# An antibody Fv against an actinomycete ABM domain

An aspartate on a loop of the target meets a cluster of positively charged antibody side chains. The target is an ABM domain-containing protein from Actinomycetes, and the site runs from a helix, through this loop, to a strand. Nothing here has been tested at the bench: all structures and effects on binding are model predictions.

Target: MTFAVVSVHSPRAEHRDAVLDSMQRYSGVARSQPGLVWTGVVDDAGGRFVGIAVWENEDAARRAAPALMAEVGDDPFTTWDEHPIDSLRGLLR

Starting Fv: VH: EVKLEESGAELVRPGASVTLSCAASGYTFTSYKMHWVKQPPVGGLEWIGTLDPGKGKTAYNQNFKGRATLTADKSSSTAYMELRSLTSEDSAVYYCTRSLKTRRRKSGSGWMDYWGQGTSVTVSS VL: DIQMTQSPSSLSASLGGKVTITCQSSQDVFELLGWYQHKPGKGPRLLIHYAYVLQPDIPSRFSGSGSGRDYSFSISNLEPEDTATYYCLQRFDDSRTFGAGTKLELK

A model of the two together, with the target as the first chain:
Amino acid sequence: MTFAVVSVHSPRAEHRDAVLDSMQRYSGVARSQPGLVWTGVVDDAGGRFVGIAVWENEDAARRAAPALMAEVGDDPFTTWDEHPIDSLRGLLR
Amino acid sequence: EVKLEESGAELVRPGASVTLSCAASGYTFTSYKMHWVKQPPVGGLEWIGTLDPGKGKTAYNQNFKGRATLTADKSSSTAYMELRSLTSEDSAVYYCTRSLKTRRRKSGSGWMDYWGQGTSVTVSS
Amino acid sequence: DIQMTQSPSSLSASLGGKVTITCQSSQDVFELLGWYQHKPGKGPRLLIHYAYVLQPDIPSRFSGSGSGRDYSFSISNLEPEDTATYYCLQRFDDSRTFGAGTKLELK
């Protein structure tokens, strides 16, 4: 059963491009990982970015996670975002 | 043969400044960030800050911002930390430690994986 | 400004036994949490990165787990050389925060 990983960023206005760049680097790494079904970034009208990655199964998502977080984990999200990143992981029904 | 050779012990007076050095060898200096970590005589480890020696970019623990300055000399592969306005609370062992700059293909990137032996700083009247 | 709460502050345990140390972060650190061993007179040694991935040459009797804000570290089949102070470290963001440490003594 496919597995979804979702993250919500609330970028400060002066850091919108930096947050989007980080999310796009994350997506680039995800596309090189076995078992990715789809990834994308939603730009909502309220100024948030929602990152979505869909994996063939939970194990594929877990195997990819260390490389994904190695790519973006040093980014200064507490400076860039108004709020801590909100995330959700689960089976896609 | 990775080595991080830290400078020798320091005895300094309150209000003075000290500069500690960390000479790196056995690896490509600019492929790694350099961190400094404090170990007080009582209590646990405290991260001071990080320097990217290639770009000169730094990040600091808020407790040390304004008092600590991290620099590096690429030609000698040496990292430096200056601490200013020393008090007895700065008496500690100070470590340099490196981390591999983040790359997509390695999960271990970004972790402080090799440490110097530490430099003892004693601040006394 | 991510805080790490590590417990317990000290442990006493028997050879061949098992211990568990916990860290709780003030916010999600996305498994960007490592475990270090620190012995007197030496620099700290990285044992585990990304919450559960053993470093090369670290015995499998060391283990880590957790997600979100709650992380655990265990040592099984305790040996005399395991006497040390253990720290968690978060590295989410451009900051680093150590837990206060757990001093482990073998009886």
């Amino acid at each position: 059963m496919t597995f979804a990983v979702v993250s919500v960023h609330s970028p400060r206005a002066e850091h919108r491009d930096a947050v989007l760049d980080s999310m796009q680097r994350y997506s680039g790494v995800a596309r090189s990982q076995p078992g990715l079904v789809w990834t994308g970034v939603v730009d909502d009208a309220g100024g948030r970015f929602v990152g979505i990655a869909v994996w063939e199964n939970e194990d594929a998502a877990r195997r990819a996670a260390p490389a994904l977080m190695a790519e973006v984990g040093d980014d200064p999200f507490t400076t860039w975002d108004e709020h801590p990143i909100d995330s959700l992981r689960g089976l896609l029904r | 043969e990775v080595k991080l050779e830290e400078s020798g012990a320091e005895l300094v007076r309150p209000g003075a400044s000290v500069t500690l050095s960390c000479a790196a060898s056995g690896y490509t200096f600019t492929s790694y960030k350099m961190h400094w970590v404090k170990q007080p005589p009582v209590g646990g480890l405290e991260w001071i800050g990080t320097l990217d020696p290639g770009k000169g970019k730094t990040a600091y623990n808020q407790n040390f911002k304004g008092r600590a300055t991290l620099t590096a000399d690429k030609s000698s592969s040496t990292a430096y930390m200056e601490l200013r306005s020393l008090t007895s609370e700065d008496s500690a062992v100070y470590y340099c430690t490196r981390s591999l700059k983040t790359r997509r293909r390695k999960s271990g990137s970004g972790w402080m994986d090799y440490w110097g032996q530490g430099t003892s700083v004693t601040v006394s009247s | 400004d991510i805080q790490m709460t590590q417990s317990p502050s000290s442990l006493s345990a028997s050879l061949g036994g098992k211990v568990t140390i916990t860290c709780q972060s003030s916010q999600d650190v996305f498994e960007l949490l490592g475990w270090y061993q620190h012995k007197p007179g030496k620099g700290p040694r990285l044992l585990i990165h990304y919450a559960y991935v053993l470093q090369p040459d670290i015995p499998s009797r060391f283990s880590g787990s957790g997600s979100g804000r709650d992380y655990s570290f265990s040592i099984s089949n305790l040996e005399p050389e395991d006497t040390a102070t253990y720290y968690c470290l978060q590295r989410f963001d451009d900051s680093r925060t150590f837990g206060a440490g757990t001093k482990l003594e073998l009886k």

Numbering is sequential along each chain and follows no antibody scheme. Residues marked heavy or light belong to the binder, and all others to the target. The aspartate, Asp74, starts out in salt bridges with heavy Lys33, light Arg91 and light Arg96. Each variant is made from the best design so far and ranked against it.

## Light CDR3 and the Asp74 loop

Light Phe92→Ser removes a ring that rests against Phe77 and Ile85. The variant ranks far lower. Serine only grazes Gly73 and Asp75, and neighbouring light Asp93 loses hydrogen bonds to the Gly73 and Thr78 backbone. The ring probably both covers a hydrophobic patch and positions its own loop.

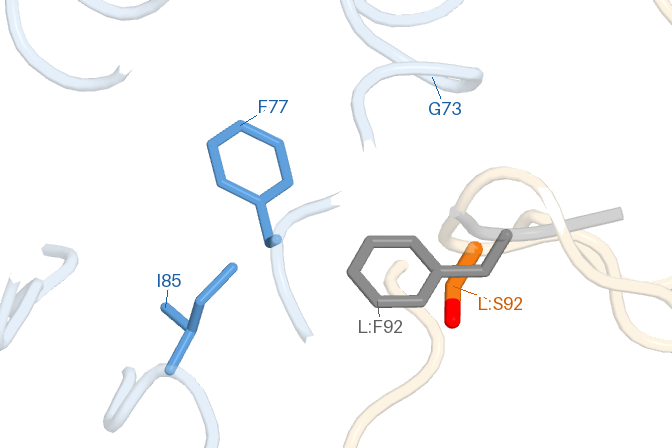
Light Phe92→Ser near Gly73, Phe77 and Ile85, with the old side chain gray, the new one orange and target residues blue. Each close-up shows one of several predicted models, with close polar atoms joined by dashes; some don't hold up in repeat predictions, and the text doesn't count them.

Light Asp93→Glu lengthens a residue that touches Pro76 and hydrogen-bonds to Thr78 and the backbone of Gly73, Phe77 and Thr78. This ranks lower. Glutamate keeps those bonds and reaches Asp75, but light Phe92 loses Phe77, suggesting that the extra length disturbs the packing next door.

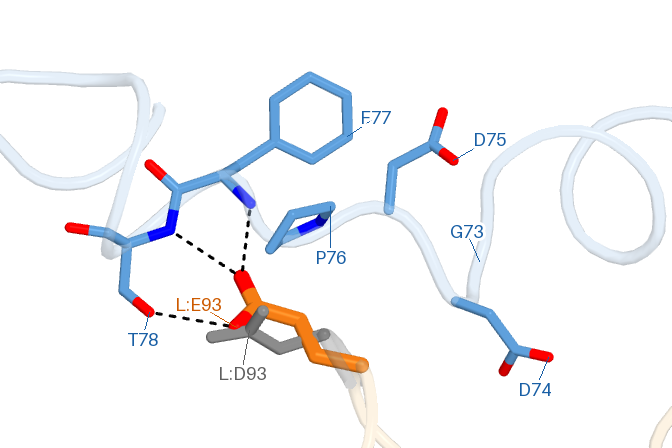
Light Asp93→Glu beside the stretch from Gly73 to Thr78.

Light Phe92→Val puts a small branched side chain in place of the ring on Phe77 and Ile85. It ranks far lower. Valine makes no lasting target contact, and light Leu32 loses Gly73. Hydrophobicity without the ring's reach appears insufficient.

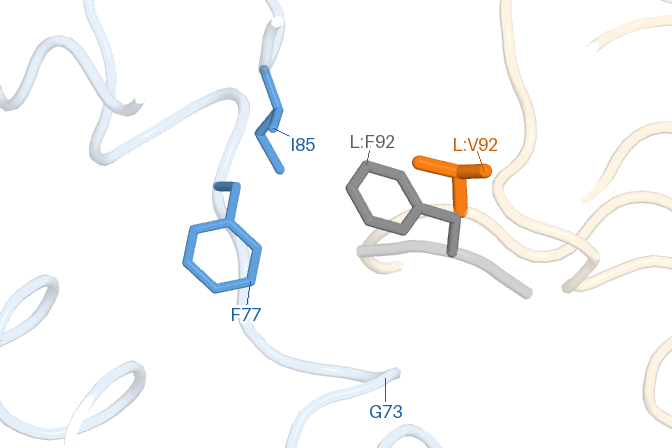
Light Phe92→Val with Gly73, Phe77 and Ile85.

## The heavy-chain loops

In heavy CDR3, Lys106→Thr replaces a residue that only brushes Ala70. The variant ranks higher and becomes the best design so far. Threonine sits just as loosely by Pro66 and Ala70, so contacts do not explain the gain. A shorter, uncharged residue may suit this highly basic loop.

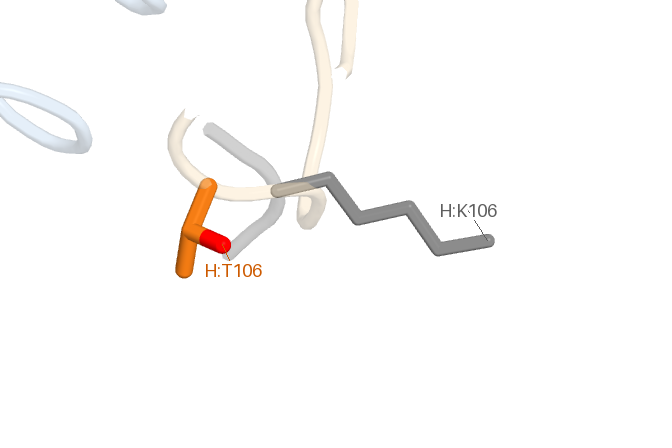
Heavy Lys106→Thr, with no target residue near enough to draw.

Heavy Arg105→Lys keeps the charge of another residue that skims Ala70. The ranking is about level, and the arginine stays. Lysine only grazes Ala67, so neither side chain seems to contribute much.

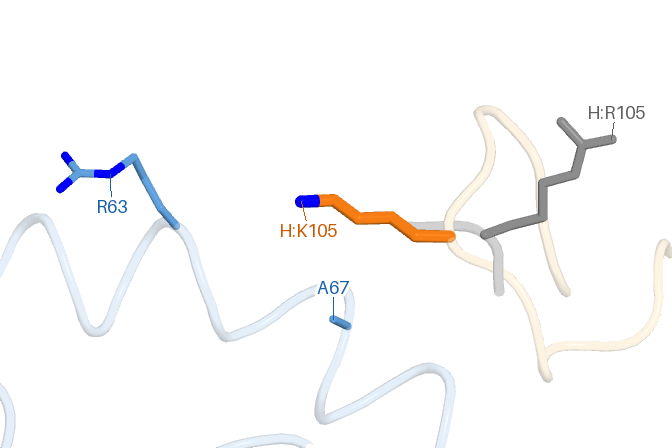
Heavy Arg105→Lys near Arg63 and Ala67.

Heavy Ser107→Ile enlarges a small residue lying against Pro66. The result ranks far lower. Isoleucine touches both Pro66 and Ala67, but heavy Thr102 loses its hydrogen bond to the Ala70 backbone and light Phe30 leaves Met69. The added bulk may shift the antibody along the helix.

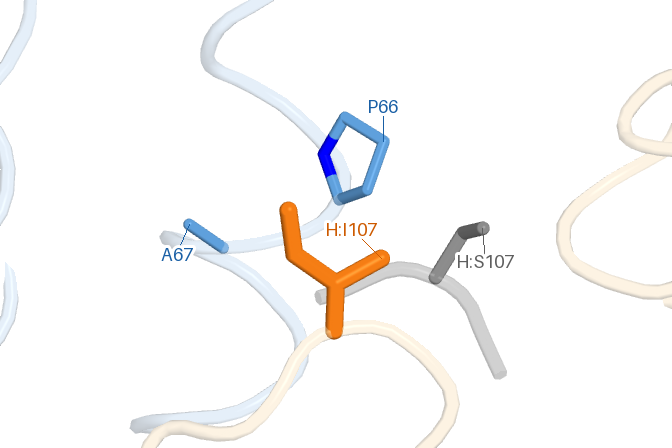
Heavy Ser107→Ile beside Pro66 and Ala67.

Heavy Ser31→Asp adds a charge at a CDR1 position with no regular target contact. It ranks about the same and is not kept. Aspartate makes no lasting contact either, and the gains and losses elsewhere may simply offset each other.

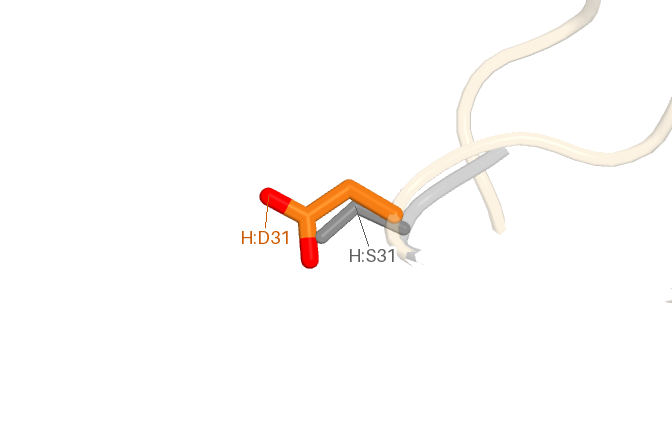
Heavy Ser31→Asp, with the old binder laid onto the new pose and no target residue near enough to draw.

## The helix face and its surroundings

Light Glu31→Tyr changes a CDR1 residue that pairs with Arg89 in the starting design but by now hardly touches it. This variant ranks higher, and the edit is carried forward. Tyrosine lies against Arg62 and Ala65, while light Tyr52 gains packing and a backbone hydrogen bond at Arg62. Better coverage of this end of the helix plausibly outweighs the contacts lost elsewhere, including the backbone bond from light Asp93 to Gly73.

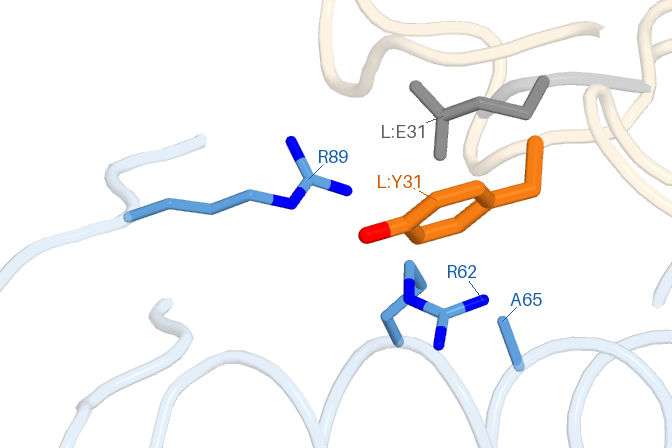
Light Glu31→Tyr with Arg62, Ala65 and Arg89.

Heavy Arg104→Tyr removes a CDR3 side chain that leans on Glu71 and forms a salt bridge with it. The design ranks lower. Tyrosine finds no stable contact. Heavy Arg105 takes over the salt bridge, but apparently does not replace all that heavy Arg104 provides.

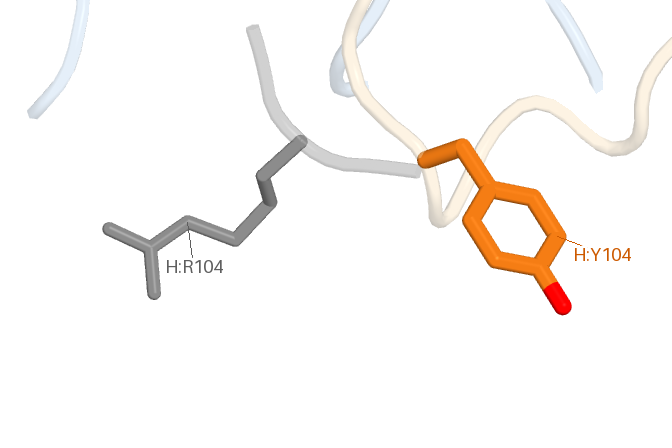
Heavy Arg104→Tyr, with the old binder laid onto the new pose and no target residue near enough to draw.

Light Phe92→Tyr adds a hydroxyl to the ring seated on Phe77 and Ile85. The variant ranks far lower. Tyrosine only brushes those residues and Gly73. Taken with serine and valine, this suggests a snug, nonpolar spot that needs a ring but cannot accommodate a polar tip.

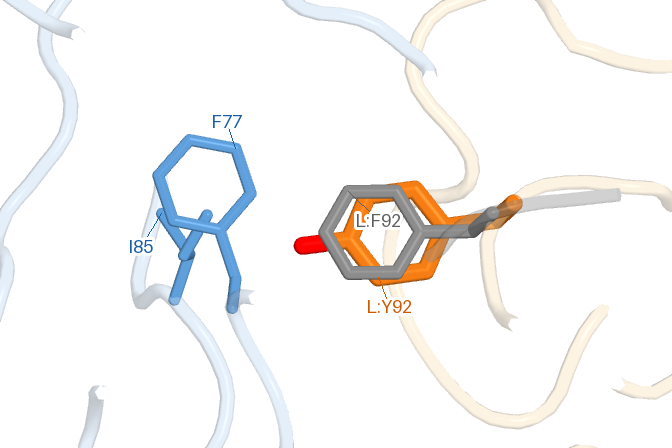
Light Phe92→Tyr beside Phe77 and Ile85.

In light CDR2, Tyr50→Arg replaces a ring covering Pro66 and Met69. This ranks far lower. Arginine keeps Pro66 but not Met69, and light Tyr52 loses both Pro66 and its bond to the Arg62 backbone. A flexible, charged chain is probably a poor match for this nonpolar face.

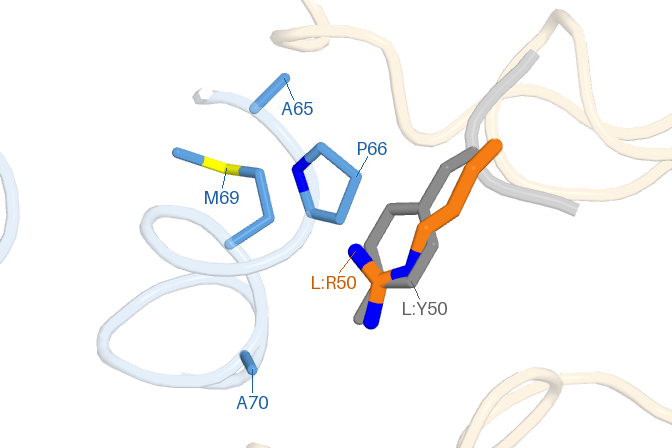
Light Tyr50→Arg with Ala65, Pro66, Met69 and Ala70.

## The strand edge and the central loop

Light Gln27→Trp enlarges a CDR1 residue that touches Pro84. It ranks lower. Tryptophan spreads across Phe77, Thr78, His83, Pro84 and Ile85, yet light Tyr50 loses Met69, light Tyr52 loses Pro66 and light Phe30 loses Ser87. Bulk at this edge may tilt the antibody away from the helix.

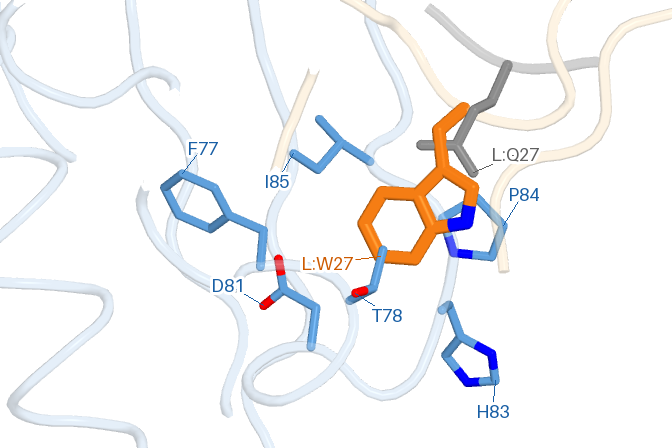
Light Gln27→Trp near Phe77, Thr78, His83, Pro84 and Ile85.

Light Arg91→Tyr takes away a CDR3 salt bridge to Asp74. The variant ranks far lower. Tyrosine only skims Gly73, and light-chain packing on Pro66, Met69 and Ser87 loosens. Heavy Lys33 and light Arg96 regain salt bridges to Asp74, which suggests that the placement of the positive charge matters as well as its presence.

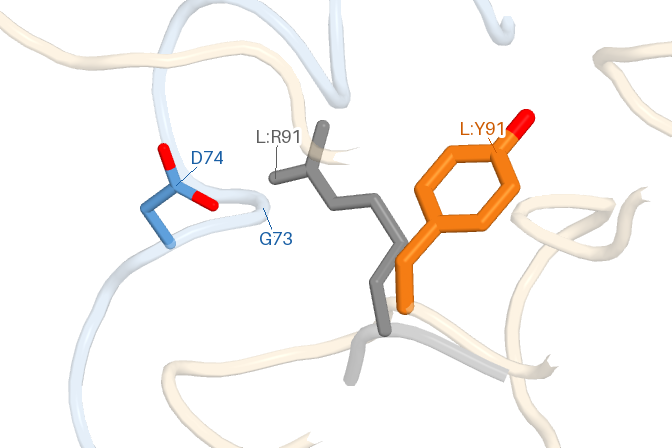
Light Arg91→Tyr beside Gly73 and Asp74.

Light Tyr52→Met swaps a CDR2 ring that contacts Arg62 and Pro66 and hydrogen-bonds to the Arg62 backbone. The ranking hardly moves, and tyrosine is retained. Methionine keeps only the packing on Arg62, while heavy Arg105 pairs with Glu71. The tyrosine's hydrogen bond appears dispensable.

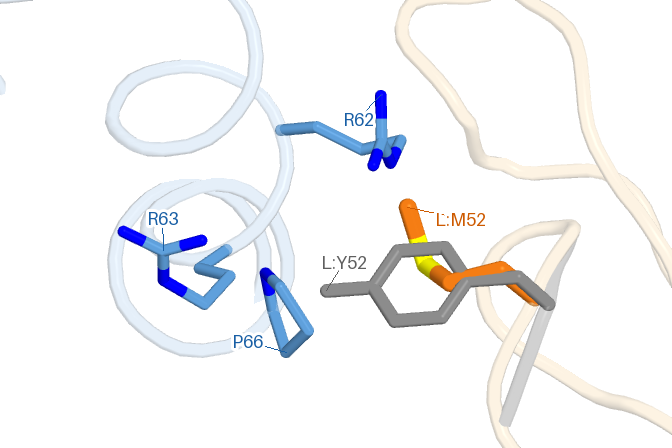
Light Tyr52→Met with Arg62, Arg63 and Pro66.

Light Phe30→Leu shrinks a CDR1 side chain resting on Ile85 and Ser87. This variant ranks lower. Leucine contacts Met69 instead, and light Asp93 no longer packs against Thr78. The larger, flat ring probably reaches the strand more effectively.

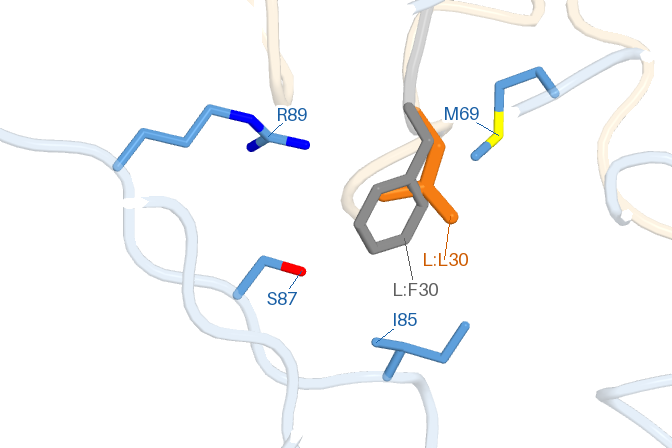
Light Phe30→Leu with Met69, Ile85, Ser87 and Arg89.

Heavy Arg103→Gln neutralizes a CDR3 residue at the fringe of Ala70. It ranks about level and is not adopted. Glutamine is equally peripheral, and heavy Arg105 picks up Glu71. Charge at heavy position 103 seems to matter little.

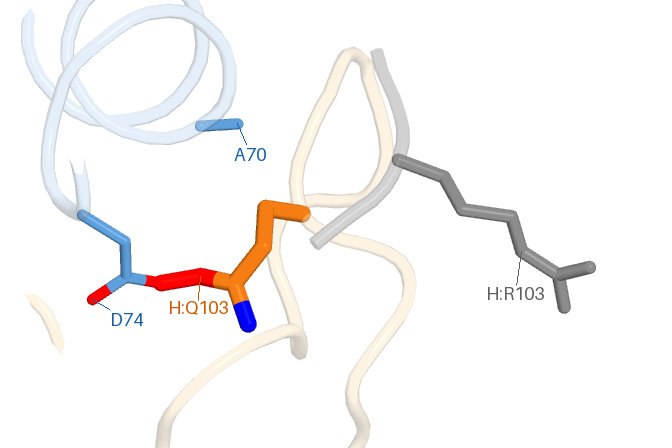
Heavy Arg103→Gln near Ala70 and Asp74.

Light Asp93→Ser shortens and neutralizes a residue that now packs against Thr78 and hydrogen-bonds to it. The variant ranks higher and is kept. Serine restores the backbone-to-backbone bond with Gly73 and bonds to the Asp75 and Phe77 backbone. Light Asp94 takes up Thr78, and light Arg96 pairs with Asp74 again. Given the glutamate result, a small, neutral residue probably settles more easily against this acidic loop.

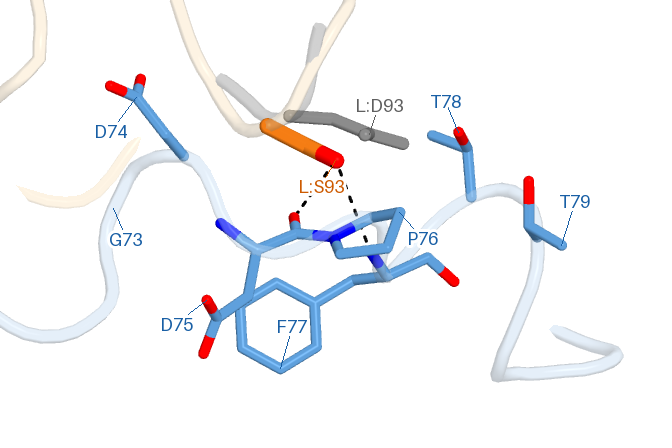
Light Asp93→Ser beside the stretch from Gly73 to Thr79.

## The resulting design

The best design overall carries heavy Lys106→Thr, light Glu31→Tyr and light Asp93→Ser. It ranks far higher than the start, and its interface is predicted with confidence.

Final Fv: VH: EVKLEESGAELVRPGASVTLSCAASGYTFTSYKMHWVKQPPVGGLEWIGTLDPGKGKTAYNQNFKGRATLTADKSSSTAYMELRSLTSEDSAVYYCTRSLKTRRRTSGSGWMDYWGQGTSVTVSS VL: DIQMTQSPSSLSASLGGKVTITCQSSQDVFYLLGWYQHKPGKGPRLLIHYAYVLQPDIPSRFSGSGSGRDYSFSISNLEPEDTATYYCLQRFSDSRTFGAGTKLELK

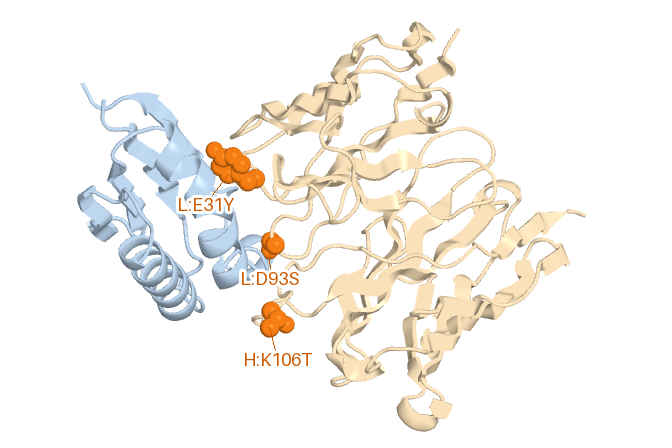
The final complex, with the target pale blue, the binder pale orange and side chains that differ from the start as orange spheres.

## What the target wants

The predictions favor an interface carried mostly by the light chain. Asp74 wants arginine at light position 91, supported by light Arg96 and a hydrogen bond from heavy Thr102. The backbone around it suits a small, neutral hydrogen-bonding residue at light position 93. Phe77 and Ile85 call for phenylalanine at light position 92, where smaller side chains and tyrosine all rank far lower.

Aromatic rings are also favored at light position 50 over Pro66 and Met69, at light position 31 over Arg62 and Ala65, and at light position 30 against the strand. In heavy CDR3, the predictions prefer arginine to tyrosine at 104 and threonine to lysine at 106. Heavy positions 31, 103 and 105 and light position 52 tolerate the edits tried.

Avoid extra bulk at heavy position 107 and light positions 27 and 93. In these models, a larger side chain there touches more of the target but costs contacts elsewhere and ranks lower.